# Replacing residues in a minibinder against a heme ABC transporter protein

The target was the ABC protein of a bacterial heme ATP-binding cassette transporter.

Target sequence: MMIRARGVSFRYGERTILDGVDLDVRAGEFVGLLGPNGAGKTTLLSVLCGDLDGWQGTVELDRVPLQEIARPDLALRRSVMPQFSEFPFSYLVHDIVMMGRSPHPRGPEDAILVEAAMERTEVTGLADREVTALSGGERSRVTLARVLAQDTPYVFLDEPTAALDICHQERTMEICQELAAAGCAVVAVMHDVGLAAACCDRIALLSEGKLVAAGDPEEVITEGNLTSVYGWPIDVITLSTGDLVVLPRRPWNPTRDERRTPCPEMQHR

Starting binder: MDEFEKAMLEEIEEAEKLLKEADYDPFMKALLKSMAELFVAYQKSKDEEEKISIYAEFRNVKELFENAYRRYMREKAKKKKKR

Computed backbone of the complex, before any changes:
């Protein structure tokens, strides 16, 4: 079970947004899609999930060309959390989460899956609130609940942690890891390089519409790659546990030791 | 009008027809309003990545609308059959 993208290119007007992207996404993998703003992350996600037309190259979902899959059948295979969480006005959170079940025939499992999704995203207490009364972070968690309730083998998330505090960011990463462990293929556009390095099974690093590197976090999240892609000197430190720490250099900013004792220090932490 | 803008307008027109067939279901009406708001936001945006993201979200809301329509028509047919 996999998505296979080859030579994926996309132009918006005269500007090339994606330029020959090759990417595989397999069942059981949580893939983080990283890169600076304007690199094409949201565009690539939208191509892979079937929400964007007019691209060149090939995208296959389980060996079937994406364009040959009818929309109702696609909705049974993948779910999408978009970057902007827009909701119908005047509806309750519970009703929005229940909409995740709409691709499926009505059945007794709908209530069970909706309840579970709301508990996993910590929105059960919001069930009777109108969506217009929610904060941005609450809207994001409700949207994630709707996505989980759809119950599909492919899950696409566009910046799912952007509006969340640290607790809910960690919850969201745990959810993605659990989905992958259960056999789902998960793709998330992320901005937090450190969080992606810690939580994703694989990283895909985009710059200027091209895939610079893809693979295990330790192979992709390197000082060379990050400095080149983000245009800023970035240190990457491997801890004895194998965990990566990503540190943008701040040569103007004294270290804590330098603030207490005047000592020149190479700005490594 | 670019290709995405043209496509969104055509989809809104089709959704209006489906809404009438669904007896102006209030939930579907709200989804159609969201589609129209995304279309306007698309027209106003000057950032290419934002425009693509708005289009993708429009497609997502359209899918919700169409799934709601299918469920509505399925339930309507069940009520007619039971009479």
């Amino acid at each position: 079970m996999m998505i296979r993208a080859r030579g994926v290119s996309f132009r918006y007007g005269e500007r090339t947004i994606l330029d020959g992207v090759d990417l595989d996404v397999r069942a059981g993998e949580f893939v983080g899609l990283l890169g600076p703003n304007g690199a094409g992350k949201t565009t690539l996600l939208s191509v892979l999930c079937g929400d964007l037309d007019g691209w060149q190259g090939t995208v296959e979902l389980d060996r079937v060309p994406l364009q040959e899959i009818a929309r109702p059948d696609l909705a049974l295979r993948r779910s999408v959390m978009p970057q902007f969480s827009e909701f119908p006005f005047s509806y309750l959170v519970h009703d929005i989460v229940m909409m995740g079940r709409s691709p499926h025939p009505r059945g007794p499992e709908d209530a069970i899956l909706v309840e579970a999704a709301m508990e996993r995203t910590e929105v059960t207490g919001l069930a009777d609130r109108e969506v217009t009364a929610l904060s941005g972070g609450e809207r994001s968690r409700v949207t994630l609940a709707r996505v989980l309730a759809q119950d599909t083998p492919y899950v696409f998330l566009d910046e799912p942690t952007a509006a969340l505090d640290i607790c809910h960011q960690e919850r969201t990463m745990e959810i993605c890891q659990e989905l992958a462990a259960a056999g789902c293929a998960v793709v998330a556009v992320m901005h937090d390089v450190g969080l992606a390095a810690a939580c994703c099974d694989r990283i895909a690093l985009l710059s200027e519409g091209k895939l610079v590197a893809a693979g295990d976090p330790e192979e992709v999240i390197t000082e060379g790659n990050l400095t080149s892609v983000y245009g800023w000197p970035i240190d990457v430190i491997t801890l004895s546990t194998g965990d990566l720490v990503v540190l943008p250099r701040r040569p103007w900013n004294p270290t804590r030791d330098e603030r207490r004792t005047p000592c020149p220090e190479m700005q490594h932490r | 009008m670019d290709e995405f803008e043209k496509a969104m307008l055509e989809e809104i027109e089709e959704a209006e027809k489906l809404l009438k067939e669904a007896d102006y279901d209030p939930f579907m009406k709200a989804l159609l309003k969201s589609m129209a708001e995304l279309f306007v936001a698309y027209q106003k945006s000057k950032d290419e990545e934002e425009k693509i993201s708005i289009y993708a979200e429009f497609r997502n809301v359209k899918e919700l609308f169409e799934n709601a329509y299918r469920r509505y028509m399925r339930e309507k047919a069940k009520k007619k059959k039971k009479r």

The structures and binding effects described here, however plausible, were computed rather than measured.

## Step 1: K33→W and I52→Q

The binder's K33 grazed target F89, while its I52 nestled among target F10, Y12, I17, T43 and L52. With both replacements, the binder was predicted to bind far less readily, and the starting design remained the baseline. No reliable pose emerged. A polar amide probably suited that greasy pocket poorly, although W33 could have contributed.

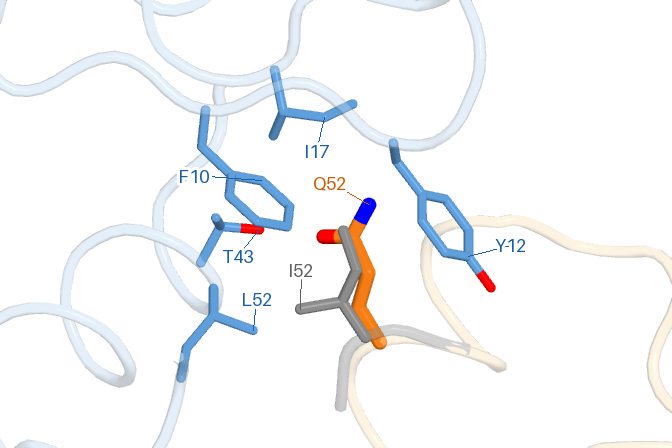
I52→Q, with the old side chain gray, the new one orange, and target F10, Y12, I17, T43 and L52 blue. Only one of the repeated predictions is pictured each time, with dashes for its possible hydrogen bonds; some don't hold up in repeat predictions, and the text doesn't count them.

## Step 2: I52→Q and E57→I

The same pocket replacement was paired with one at E57, which touched target P82 and F84 and hydrogen-bonded to the backbone of F84 and E86. Predicted binding went down sharply, and the pair was dropped. The binder again lacked a dependable placement, casting further suspicion on Q52 without isolating it.

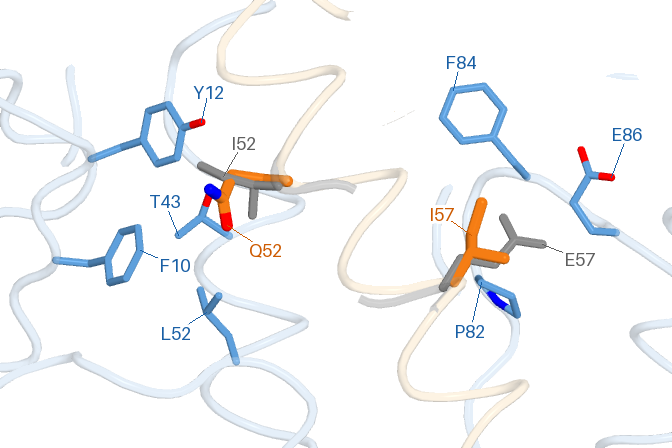
I52→Q and E57→I, overlaid on the earlier pose, near target F10, Y12, P82 and F84.

## Step 3: F4→L, A56→T, L64→K and A68→E

F4 lay against target F10, Y12 and L52, and L64 against target M99 and R146. A56 brushed target S46 and D51; A68 had no lasting partner. Introducing these replacements greatly lowered predicted affinity, so none was kept. The pose was uncertain, but lysine near the target's positive R146 was one plausible liability.

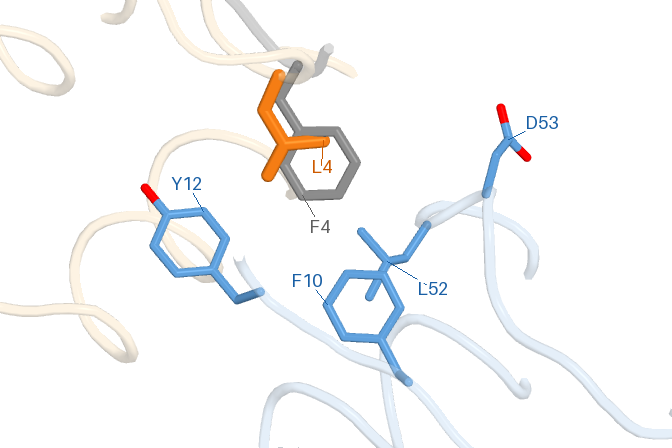
F4→L beside target F10, Y12, L52 and D53.

## Step 4: F4→L, E57→S, L64→R and E75→Y

F4, E57 and L64 had the contacts already described, and E75 rested on target R106. Carrying these replacements, the binder was expected to bind worse than the baseline, which stood.

L4 reached only target Y12, and Y75 had no steady partner. S57 still bonded to the backbone of target F84, while R64 met the like-charged target R146. Lost packing and repulsion could both explain the decline.

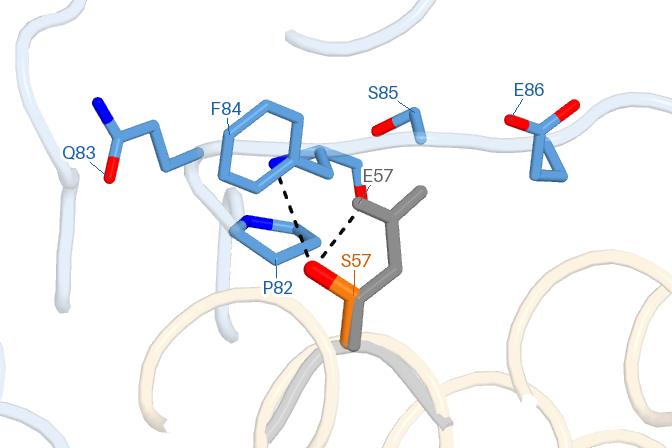
E57→S beside target P82, F84 and E86.

## Step 5: R59→H and N67→Y

On helix 3, R59 touched target D51 and formed a salt bridge with D53, while N67 lay against target S102 and P103. These replacements yielded a far looser binder in the prediction and were discarded. No trustworthy pose was available to explain why, though the shorter, mostly neutral histidine probably could not maintain the bridge.

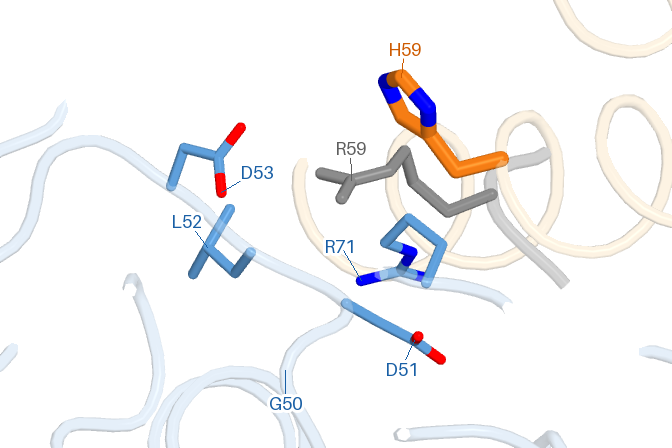
R59→H near target D51, D53 and R71.

## Step 6: E49→H and S53→A

Early in helix 3, E49 hydrogen-bonded to the backbone of target G38, and S53 to target Q83. The computed change in binding was an increase, making this the new baseline.

H49 preserved the backbone bond and added packing against target I17, while A53 settled against target F84. Extra nonpolar contact may have outweighed the loss of serine's bond, but neither replacement was tested alone.

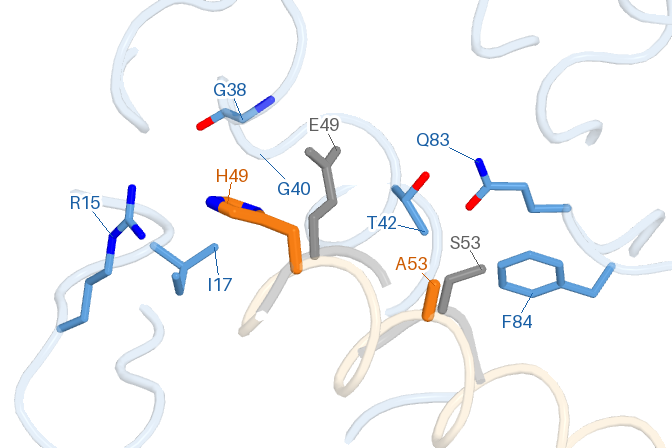
E49→H and S53→A among target I17, G38, Q83 and F84.

## Step 7: F4→L and N60→F

F4 covered target F10, Y12 and L52, whereas N60 only skimmed target D51, V80, P82 and R146. So altered, the binder was predicted to bind much less readily, and the baseline held.

F60 pressed against target P82 and R146, but L4 again retained only target Y12, and binder L31, I52 and L64 each lost packing. The new ring may have displaced other parts of the interface, compounding the loss of F4.

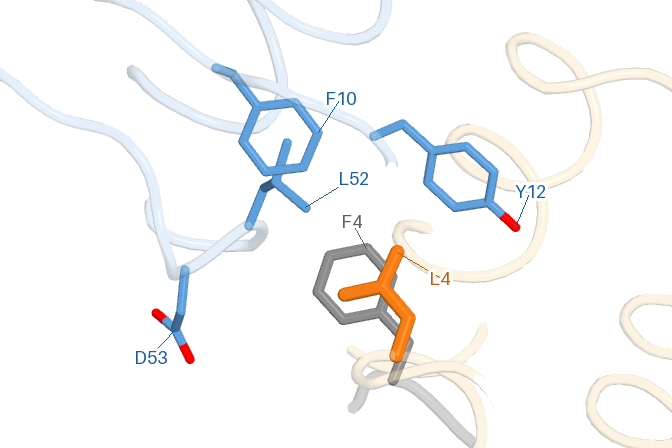
F4→L with target F10, Y12 and L52.

## Step 8: A30→Y and E57→S

A30, on helix 2, touched target F89 and Y91; E57 leaned on target P82 and F84. Modelled binding went up, and both replacements were carried forward.

Y30 spanned target P88, F89 and Y91, and S57 hydrogen-bonded to the backbone of target F84. Binder S34 also gained a bond to the backbone of target E86. Tyrosine's broad ring plausibly suited this aromatic loop. S57 had also appeared in the unfavorable step 4, so its own contribution remained unclear.

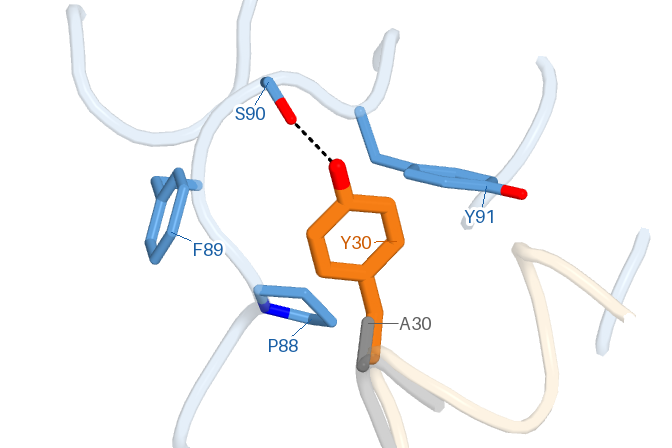
A30→Y beside target P88, F89, S90 and Y91.

## Step 9: I54→V, E63→Y, N67→T and R71→K

I54 touched target F84, E63 formed salt bridges with target R71 and R78, and N67 met target S102 and P103. The binder's own R71 paired with target D110 and bonded to the target backbone at R101 and H104. Introducing the set lowered predicted affinity steeply, and it was rejected.

V54 kept its partner, but T67 made only glancing contact. Y63 and K71 formed no salt bridges, the lysine retaining just the bond to target H104. Dismantling this polar network was the likely cost.

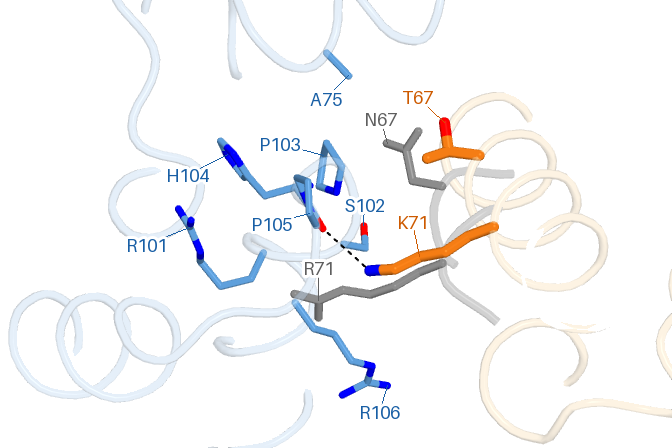
R71→K and N67→T near target R101, S102, P103, H104 and R106.

## Step 10: Y42→M and A68→N

Y42 hydrogen-bonded to target Y12, and A68 scarcely reached target S102. Carrying both replacements, the binder was predicted to bind about like the baseline, which was retained. M42 had no steady contact, while N68 bonded to target S102. The two changes may have cancelled, or neither bond mattered much.

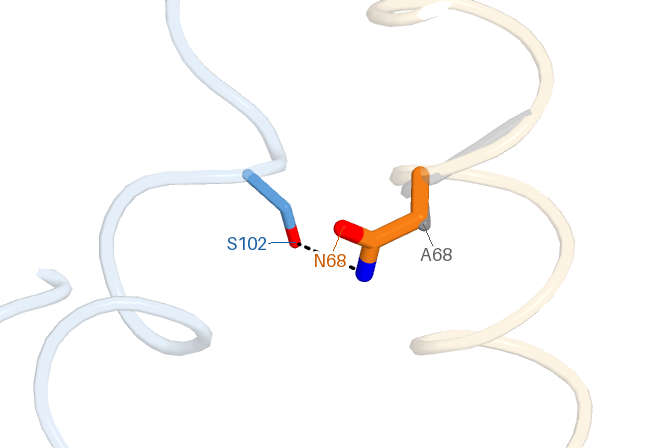
A68→N beside target S102.

## Step 11: F27→A, K29→L, A41→K and E48→P

F27 lay against target Y91 and M99, while K29 and A41 lacked stable partners. E48 touched target Y12 and formed a salt bridge with R15. Together, the replacements yielded a tighter predicted binder, which became the baseline.

L29 reached target F89, and K41 touched target F84 while pairing with E86. A27 kept its backbone bond to target Y91, and P48 still met target Y12 and R15. The new helix 2 contacts apparently outweighed the lost ring and bridge; proline may also have suited the beginning of helix 3.

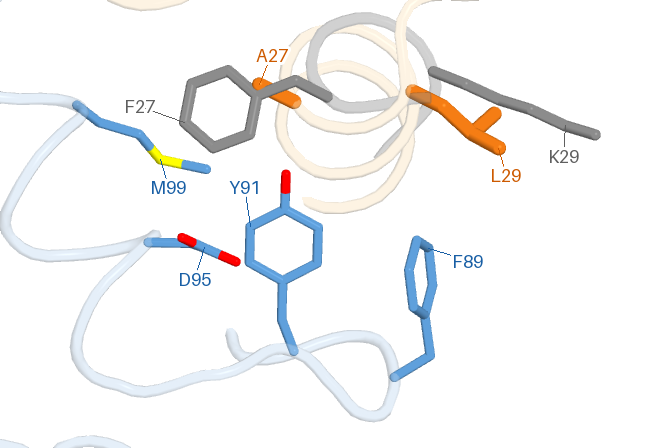
F27→A and K29→L near target F89, Y91, D95 and M99.

## Step 12: D2→Y and I54→F

D2, in the binder's opening loop, hydrogen-bonded to target Y12, and I54 rested on target F84. Computed binding showed essentially no change, so the baseline stayed.

Y2 found no lasting partner, though binder M1 now touched target Y12. F54 held onto target F84 as binder K41 lost it, suggesting that contacts were merely redistributed.

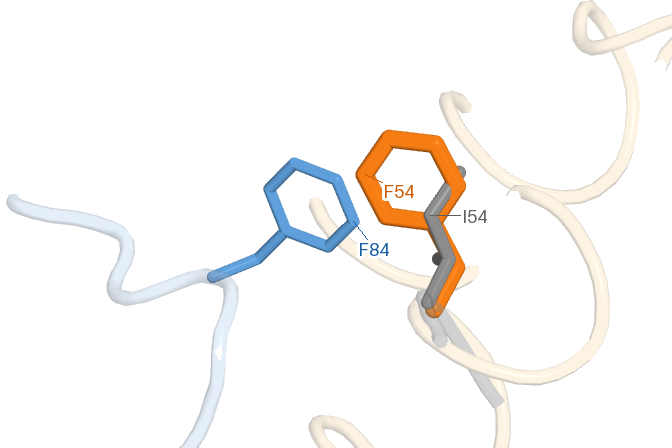
I54→F beside target F84.

## Step 13: Y42→N, K51→Y, Y55→F and A56→I

Y42 and K51 both engaged target Y12, Y55 touched target L52, and A56 sat against target D51. With these replacements, the binder was expected to bind less readily, and none was adopted.

N42 lost the hydrogen bond, Y51 and F55 kept the same partners, and I56 met target S46 and L52. Farther away, binder L29 lost target F89 and binder Y30 exchanged contacts. Added bulk at position 56 may have shifted the binder, but the contacts singled out no cause.

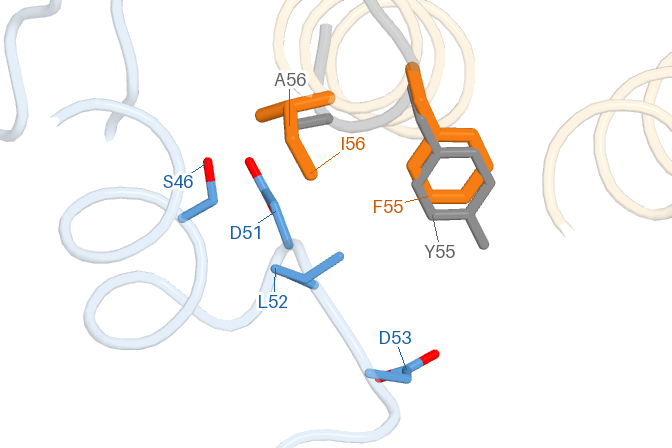
A56→I and Y55→F near target S46, D51, L52 and D53.

## Step 14: E37→R, L38→I, I52→F and L64→F

E37 touched target P88 and the like-charged E86, which binder L38 also contacted. I52 filled its pocket, and L64 lay against target R146. Predicted binding went down, leaving the baseline in place.

R37 met target P88 and F89 without bridging to E86, I38 kept its partner, and F64 added target M99. F52 lost target T43 and L52, while binder L29 and Y30 shifted as in step 13. The rigid ring perhaps fitted the pocket less well than branched isoleucine.

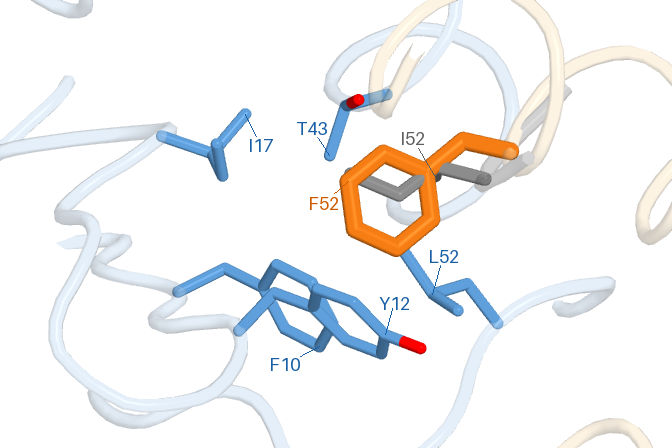
I52→F among target F10, Y12, I17, T43 and L52.

## The resulting design

The best design came from step 11 and combined F27→A, K29→L, A30→Y, A41→K, E48→P, E49→H, S53→A and E57→S. It was predicted to bind far better than the start, with a confidently modelled interface.

Final binder: MDEFEKAMLEEIEEAEKLLKEADYDPAMLYLLKSMAELFVKYQKSKDPHEKIAIYASFRNVKELFENAYRRYMREKAKKKKKR

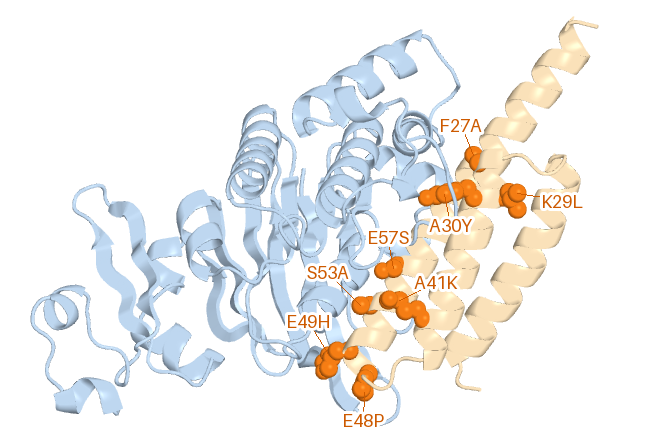
The whole final complex, with the target pale blue, the binder pale orange and the replaced side chains as orange spheres.

## What this target wanted from a binder

Because replacements always came in groups, preferences at single positions were inferences. The predictions favored aromatic F4 and branched, nonpolar I52 against the target's F10, Y12 and L52 patch, with H49 nearby. Along the target's F84 to Y91 loop, they favored aromatic Y30, hydrophobic L29, positive K41 and small side chains at binder positions 53 and 57. They also favored keeping binder R59, E63 and R71 opposite complementary charges.

Designs fared worse in the predictions when they included leucine at binder position 4, glutamine or phenylalanine at 52, more bulk at 56 or 60, a positive charge at 64, or tyrosine or threonine at 67.